Side-chain edits in a minibinder against histidinol-phosphate aminotransferase

The target is histidinol-phosphate aminotransferase from Sporomusaceae: MLNIRLGLETLKPYSVEEIDWQIKLDANEEPRNLPPAVRAELMERISSLAFNRYPEINGLNLRRLISERFSQSFKNVLVGSGSNGILAALCFAYGGQGRSVVYPNPSFAMYGIYAKLSDSKGVAVEMEPDFSLSVDKILTAAEKEQAAVIILCNPNNPTGGIIPLADIEYIAANAKCLVVVDEAYYEFYGQSAVGLLPKYPRLAVTRTFSKAYCLAAARVGYMLASEEVIETVGKVLLPYNVNTTSLIAAETVWQMRDQFEPGIGETVSERKKLAAALEAIPGVEVFPSETNFLLIRVGDTAGWMKRLADQGIGVRDFNNAPGLSGCLRVTVGTPAENQAFLKAVAL

The starting design is a 94-residue minibinder: GQMHDLLRKFSLKQSLEVMLAAAREEREEVARKLAKAGGPEAEKLRHQLGVLQYLEKFIEIFLEYVNAGEYQDDDGDFVEFIADFIDGLIAMLN

Modelled complex:
């Protein structure tokens, strides 16, 4: 227990006004909660939990359920506290002094943090101006910097674009280190590096329940990889790293995953409509997306943010991020939320 | 944990700053006690000193990103990862 009392006495408890958006399109959340049948089943399973017991070590039951889907052993599956916990553990297990973590930029900001936490050098490799990945630049940086891990985000946050499977395979075939494909948005895209896993022992795929499966609050993720990679990463994970309630929620969602197809379909349909409407606005560039969000370049981000805020609408401003000047990221909401967004920006 | 408790009332930046100050103060106190300790007491204090050094280092890393404005993920995963990471290290002090 640390003594935080003195630091608290010098702070103003409410010195900053927080904006509670009426329409939240800023955090890539699903606009819908769990499907009713899934929620009902989850509540029934929770009512039967032995809350007085620690969870099964390493989430064995969830690992078995996932492995069956991929015709793999549970030894090829690791469960973690979101994909963030797994990606950090990868960097701790494989990184360290004199090694690097290579990732594209712009991409997910946490990759650089995982590198620093593990005493690795973070190596951000610039994407092409259209946000496509250069395979040669990735592999050259990985060789030069003695990469322990290459992290690829596919589909990519915040750009929404994809890395062709052939390019992922080329990287997996030619890298001398672990290659991890972060597939947090897979369910909106439908194509995966998982099919490459049998051929490439140094390839891993991470996924999450936080996006398409509406379990952001439960913080459950998983990795598919060779037994050697699973065992190596497992050595740096804490025992009971995912609580019993979160494990049961993920098991329920997994067994009932077909219930999410209508919501995913609506999001993909609404993304296409939203992109088309935005493309019709003079001076707006809309980047291709296979996710539940769109990256757009509007130029006047301050004006757009003001019009949106005046209508209680939150989006993510990337104007000050390297390589993203003039850009906003807009989460795809319900049809009504998307129409409110389009109306607000026209004002 | 203590980090989660702070985040219910304060911003991420303020919570990290409070935690950093507390970790630094405790590290200095543990170091003073270790200089005069022996046997099992010294072993416990060495463990605590090591944990506090890591805690201080990691809070400084998190503040670097927050202060530079490089934090790009505000869907709560970043904040929850930081909170769990810090509270996990504090638990290791026992």

The site has three parts. The target's N-terminal Leu2, Ile4, Leu8 and Leu11 meet mainly the binder's first two helices. A hydrophobic patch of target Phe92, Met110, Ile113 and Leu117, bordered by Lys116 and Asp119, lies under helices 3 and 4. A polar region around target Asp26, Lys211, Arg219 and Arg316 faces helix 4 and the loop before it. All structures and binding effects here are computed predictions; none was measured in a laboratory.

Trial 1 makes the edit Glu80Tyr in helix 4, and predicted affinity is higher than for the start. Both side chains lie against target Arg219, where an aromatic ring may offer a broader surface. Nearby, binder Asp84 gains a hydrogen bond to target Ser81, which could also contribute. This variant becomes the running best.

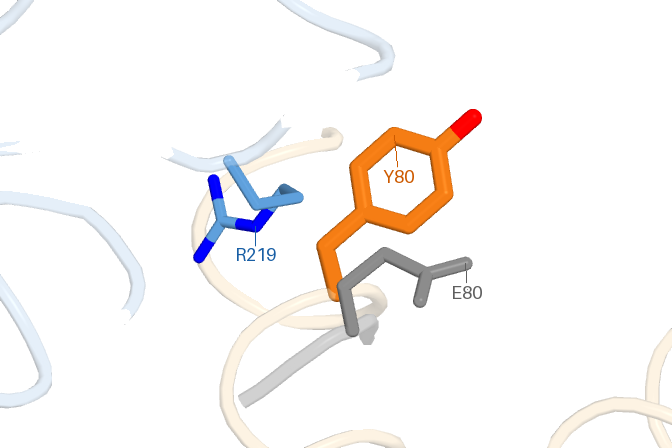
Glu80Tyr beside target Arg219, with the old side chain gray, the new one orange and the target's residues blue. In every panel, a dashed line is a polar contact in that particular model; the text follows the consensus of the predictions, so the two can differ.

Trial 2, Phe78Glu in helix 4, scores below the running best. The phenylalanine covers target Met110 and Ile113; glutamate keeps Met110 and reaches Phe108 but leaves Ile113. Trading a ring for a charge on this nonpolar surface may be the cost, though packing is also lost elsewhere. The edit is set aside.

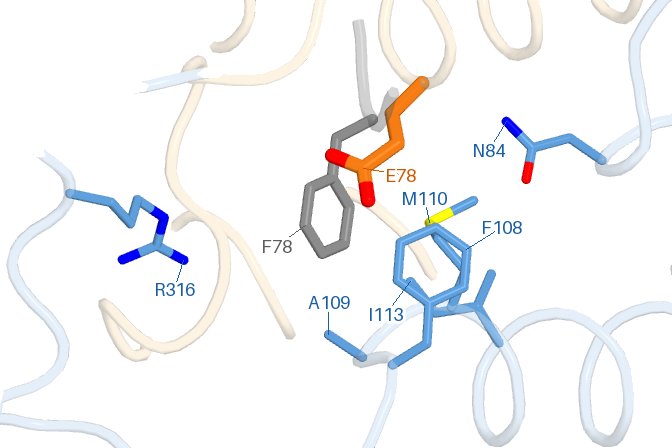
Phe78Glu among target Phe108, Met110 and Ile113.

Trial 3 combines Phe58Ala/Phe78Glu/Tyr80Glu and is expected to give a stronger binder. In helix 3, Ala58 gives up most of the ring's contact with target Phe92 and Leu117, while neighbouring binder Tyr54 gains a hydrogen bond to the Leu117 backbone. Glu78 touches target Met110, and the restored Glu80 forms a salt bridge with target Arg219. All three edits are carried forward, and none can take the credit alone. Glutamate was the poorer choice at both 78 and 80 when compared singly, so an edit's effect may depend on its company.

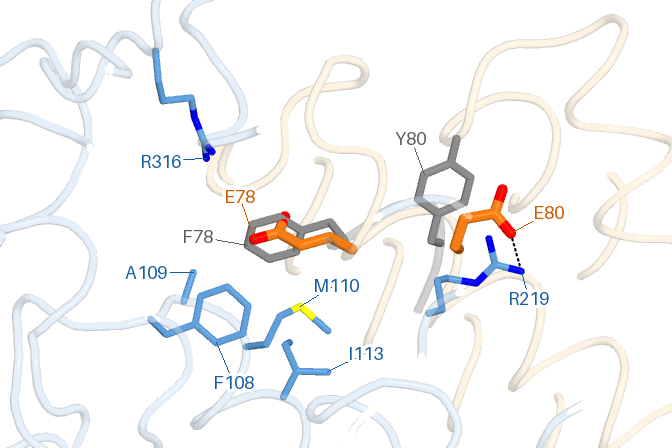
Phe78Glu and Tyr80Glu with target Met110, Ile113 and Arg219.

Trial 4, Glu70Asp in the loop after helix 3, leaves predicted affinity about the same. Glutamate only grazes target Arg316, and the shorter aspartate makes no lasting contact, so there seems little to lose. Glu70 stays.

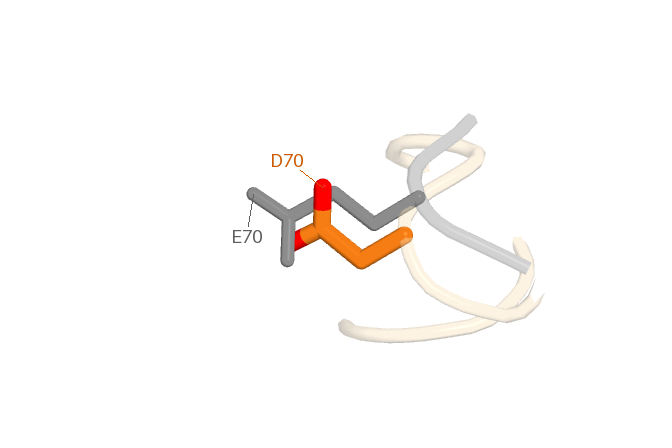
Glu70Asp, with no target residue near enough to draw.

Trial 5 introduces Asp74Ser in the same loop and scores above the running best. Aspartate sits close to target Asp26, bringing two negative charges together. The small, neutral serine rests against that residue, probably relieving the repulsion. Ser74 is kept.

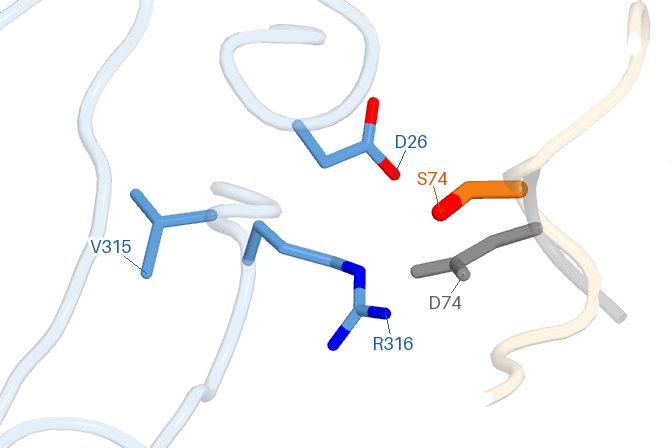
Asp74Ser near target Asp26, Val315 and Arg316.

With Phe62Tyr in helix 3, trial 6 has far lower predicted affinity. Either ring contacts target Ile113 and Leu117, but tyrosine brings a hydroxyl, which is likely costly to bury among nonpolar side chains. Binder Phe81 also loses target Leu117, and binder Glu80 loses its salt bridge to Arg219, suggesting a wider disturbance. Phe62 remains.

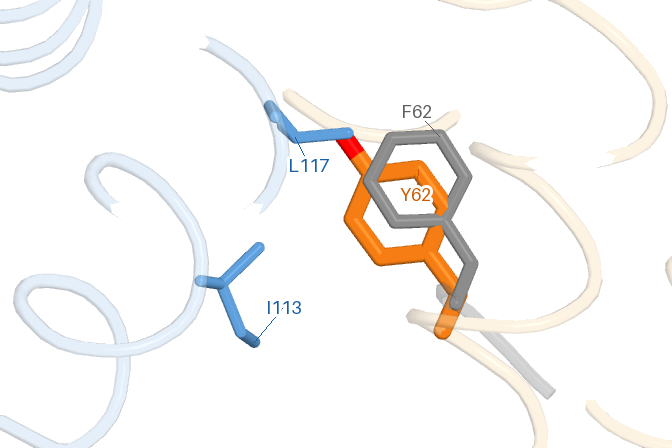
Phe62Tyr against target Ile113 and Leu117.

Trial 7, Phe81Ile in helix 4, scores about level with the running best. Isoleucine retains target Asn84, Met110 and Tyr114 and adds Phe108, while giving up Gly85, Ala88 and Leu117. Another hydrophobic shape apparently serves here, perhaps helped by new hydrogen bonds from the binder's loop. The running best keeps Phe81.

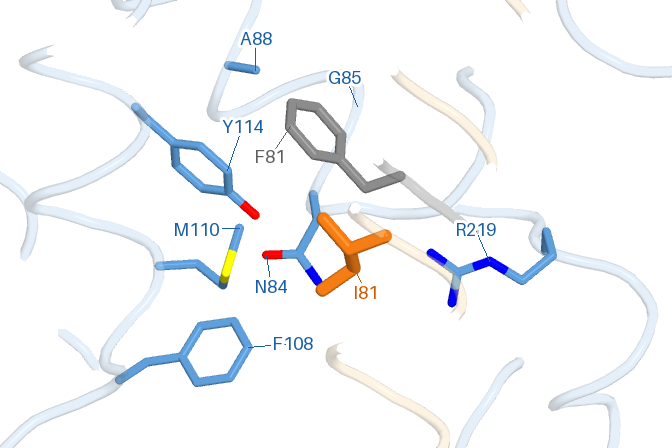
Phe81Ile amid target Asn84, Ala88, Phe108, Met110 and Tyr114.

Trial 8 makes the loop edit Gln72Arg, and the variant is expected to be a weaker binder. Glutamine lies along target Arg316 and hydrogen-bonds to the backbone of target Asp317. Arginine loses that bond and places a positive charge beside Arg316; either could explain the decline. The edit is dropped.

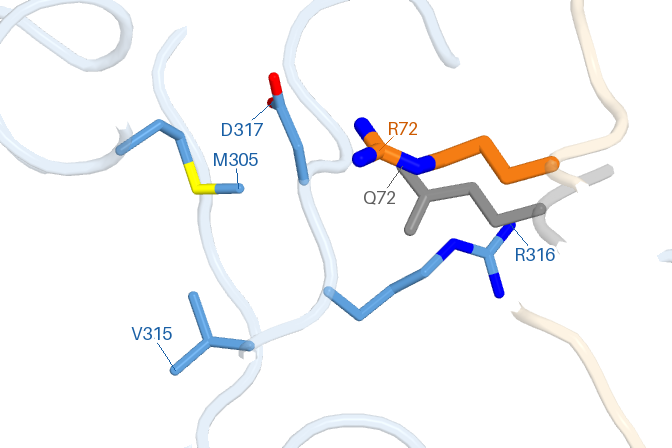
Gln72Arg beside target Val315, Arg316 and Asp317.

Predicted affinity in trial 9, Gln72Leu, is also lower than for the running best. Leucine cannot make the side-chain hydrogen bond and hardly reaches target Arg316. Since both a charged and a neutral replacement fall short, the lost bond to target Asp317 is a plausible common cause. Gln72 stays.

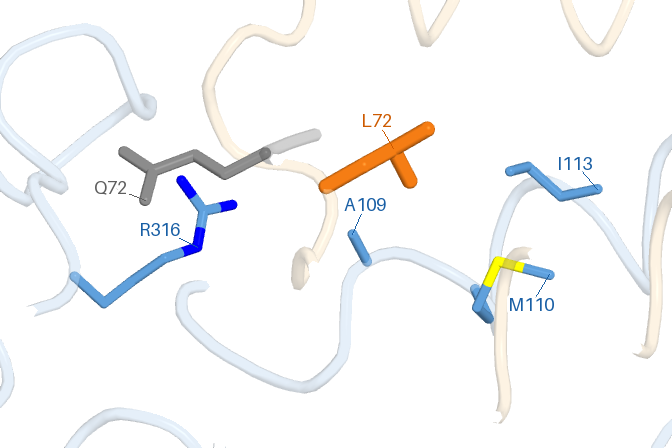
Gln72Leu near target Ala109, Met110, Ile113 and Arg316, with the old binder laid onto the new pose.

Trial 10, Phe10Tyr in the loop after helix 1, brings no clear change in predicted affinity. Both rings lie on target Leu8 and Leu11, and tyrosine exchanges target Tyr14 for Pro13. The hydroxyl that is so costly at binder position 62 seems to be accommodated here. Phe10 is retained.

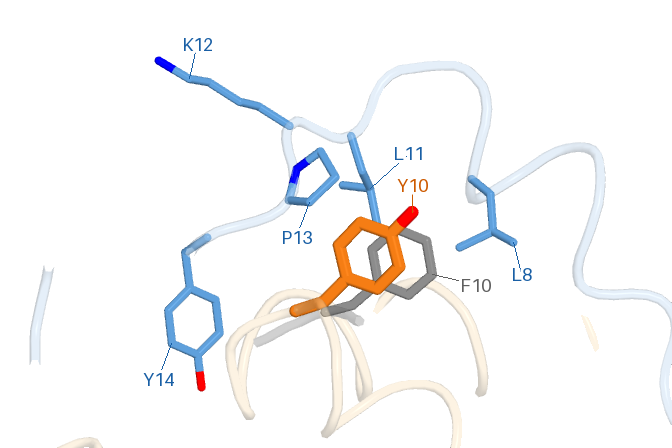
Phe10Tyr with target Leu8, Leu11, Pro13 and Tyr14.

Trial 11 places Glu25Leu in helix 2, and predicted affinity is higher. Both side chains only brush target Leu6, and no other contact changes, so the contacts do not explain the gain. Leucine may simply suit the helix or its nonpolar neighbour better. It joins the running best.

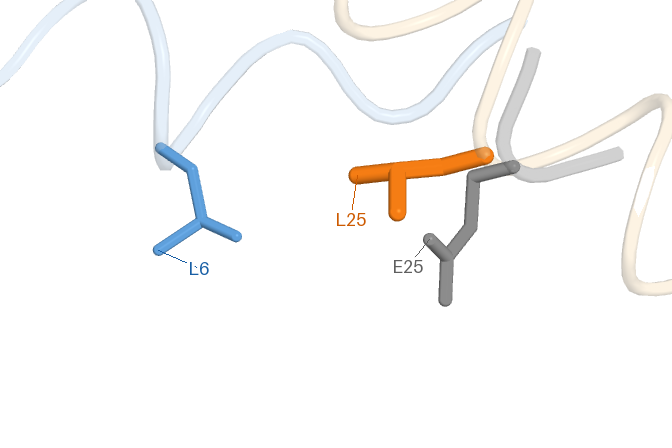
Glu25Leu next to target Leu6.

Trial 12, Ile61Val/Glu64Arg/Asp84Glu, scores far below the running best. Beforehand, Ile61 in helix 3 contacts target Ile113, Lys116 and Leu117, Glu64 pairs with target Lys116, and Asp84 in helix 4 pairs with target Arg219. The variant cannot be placed reliably on the target, so its contacts are unknown. A smaller hydrophobic group, a reversed charge and a longer acid could each do harm, and the trial does not separate them. None is kept.

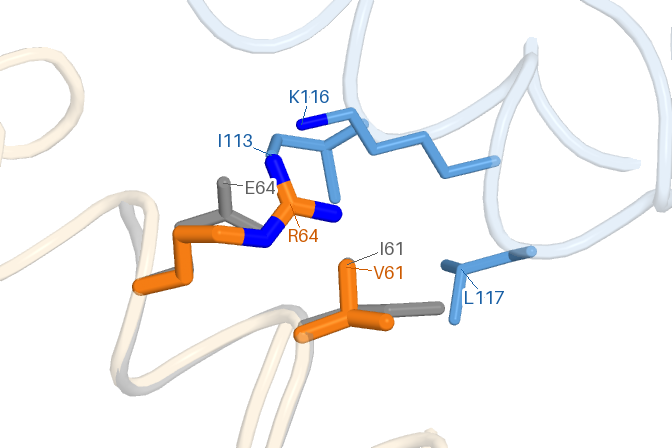
Ile61Val and Glu64Arg by target Ile113, Lys116 and Leu117, with the variant laid onto the earlier design's pose.

Trial 13 tests Ser74Asn, which is expected to make a weaker binder. Asparagine keeps serine's contact with target Asp26 and even adds a hydrogen bond to it, while binder Glu70 loses touch with target Ala321. These contacts give no clear explanation. Serine outscores both aspartate and asparagine, so small size may matter as well as charge, and it stays.

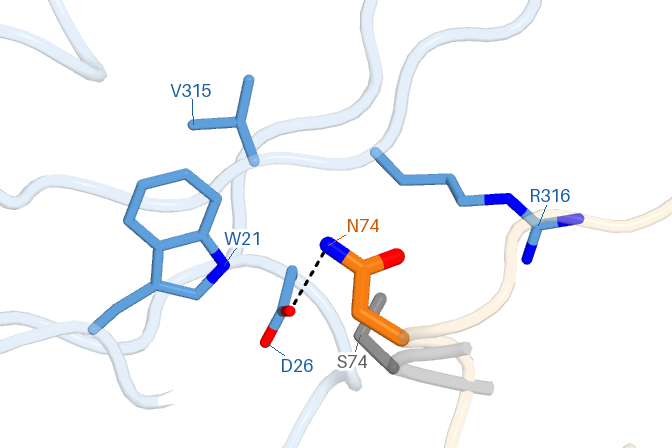
Ser74Asn near target Trp21, Asp26 and Arg316.

For trial 14, Tyr54Gln in helix 3, predicted affinity is lower. Tyrosine hydrogen-bonds to the backbone of target Leu117, whereas glutamine finds no stable partner on the target. The long, rigid ring probably holds its hydroxyl where a shorter, flexible amide cannot reach. Tyr54 is kept.

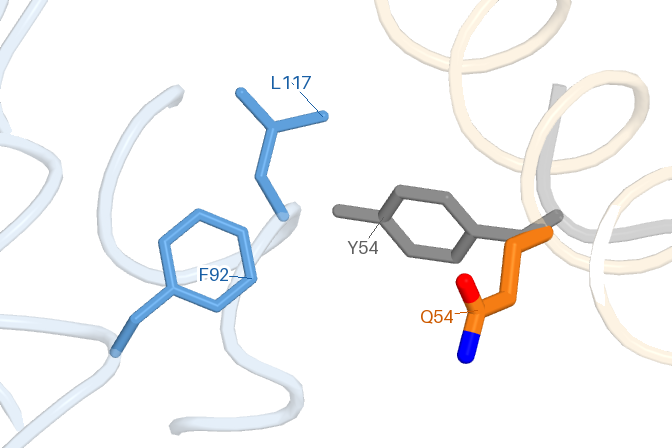
Tyr54Gln with target Phe92 and Leu117.

Trial 15, Tyr71Ile in the loop after helix 3, scores above the running best. Tyrosine only skims target Arg316; isoleucine lightly touches target Ala109, Met110 and Ile113 as well. Binder Tyr65 meanwhile leaves Met110 and gains target Gly112 and Lys116. A compact hydrophobic side chain may fit the patch's edge better, although its own contacts are faint. The edit is carried forward.

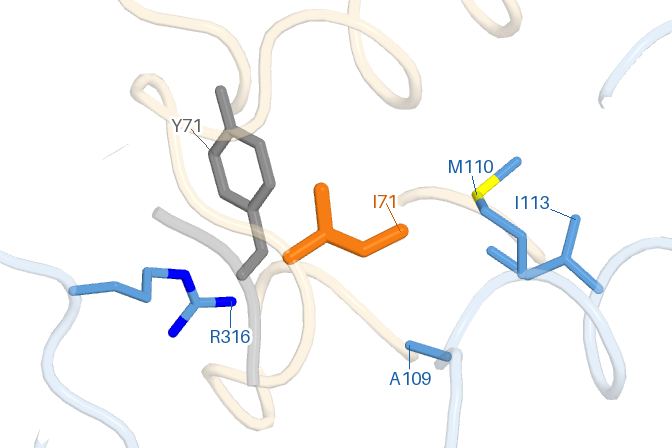
Tyr71Ile among target Ala109, Met110, Ile113 and Arg316.

The overall best is the design from trial 15: GQMHDLLRKFSLKQSLEVMLAAARLEREEVARKLAKAGGPEAEKLRHQLGVLQYLEKAIEIFLEYVNAGEIQDSDGDEVEFIADFIDGLIAMLN

It carries Glu25Leu/Phe58Ala/Tyr71Ile/Asp74Ser/Phe78Glu, with position 80 back at its original glutamate. Its predicted affinity is far higher than that of the start, and its interface is modelled with confidence.

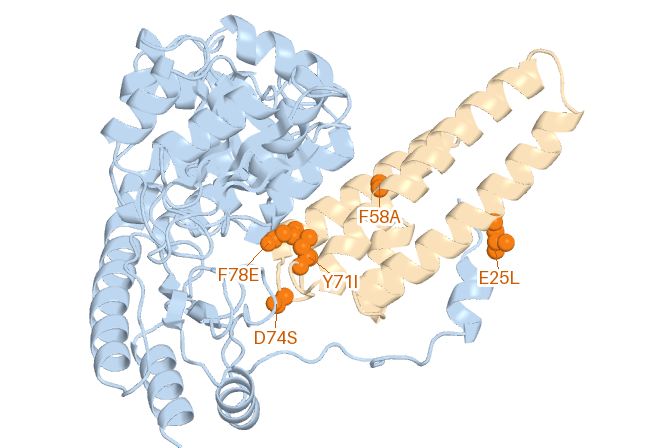
The final complex, with the target pale blue, the binder pale orange and the side chains that differ from the start as orange spheres.

Against this target, the predictions favor a nonpolar centre, with binder Ile61, Phe62, Tyr65, Phe81 and Phe85 covering the patch around target Ile113 and Leu117. Position 62 prefers phenylalanine to tyrosine, while 81 also accepts isoleucine. Binder Leu6, Val18 and either aromatic ring at 10 cover the target's N-terminal segment, and leucine at 25 and isoleucine at 71 are favored at the margins. Ala58 and Glu78 are supported only as a set with Glu80.

Around that centre, the predictions favor Tyr54 and Gln72 for hydrogen bonds to the target's backbone, and a small neutral residue at 74. The best design also pairs binder Lys57, Glu64, Asp75, Asp77 and Asp84 with target Asp119, Lys116, Arg316, Lys211 and Arg219, respectively, though no trial isolates these salt bridges. The predictions argue against like charges beside target Asp26 or Arg316, a hydroxyl at binder position 62, and the combination Ile61Val/Glu64Arg/Asp84Glu.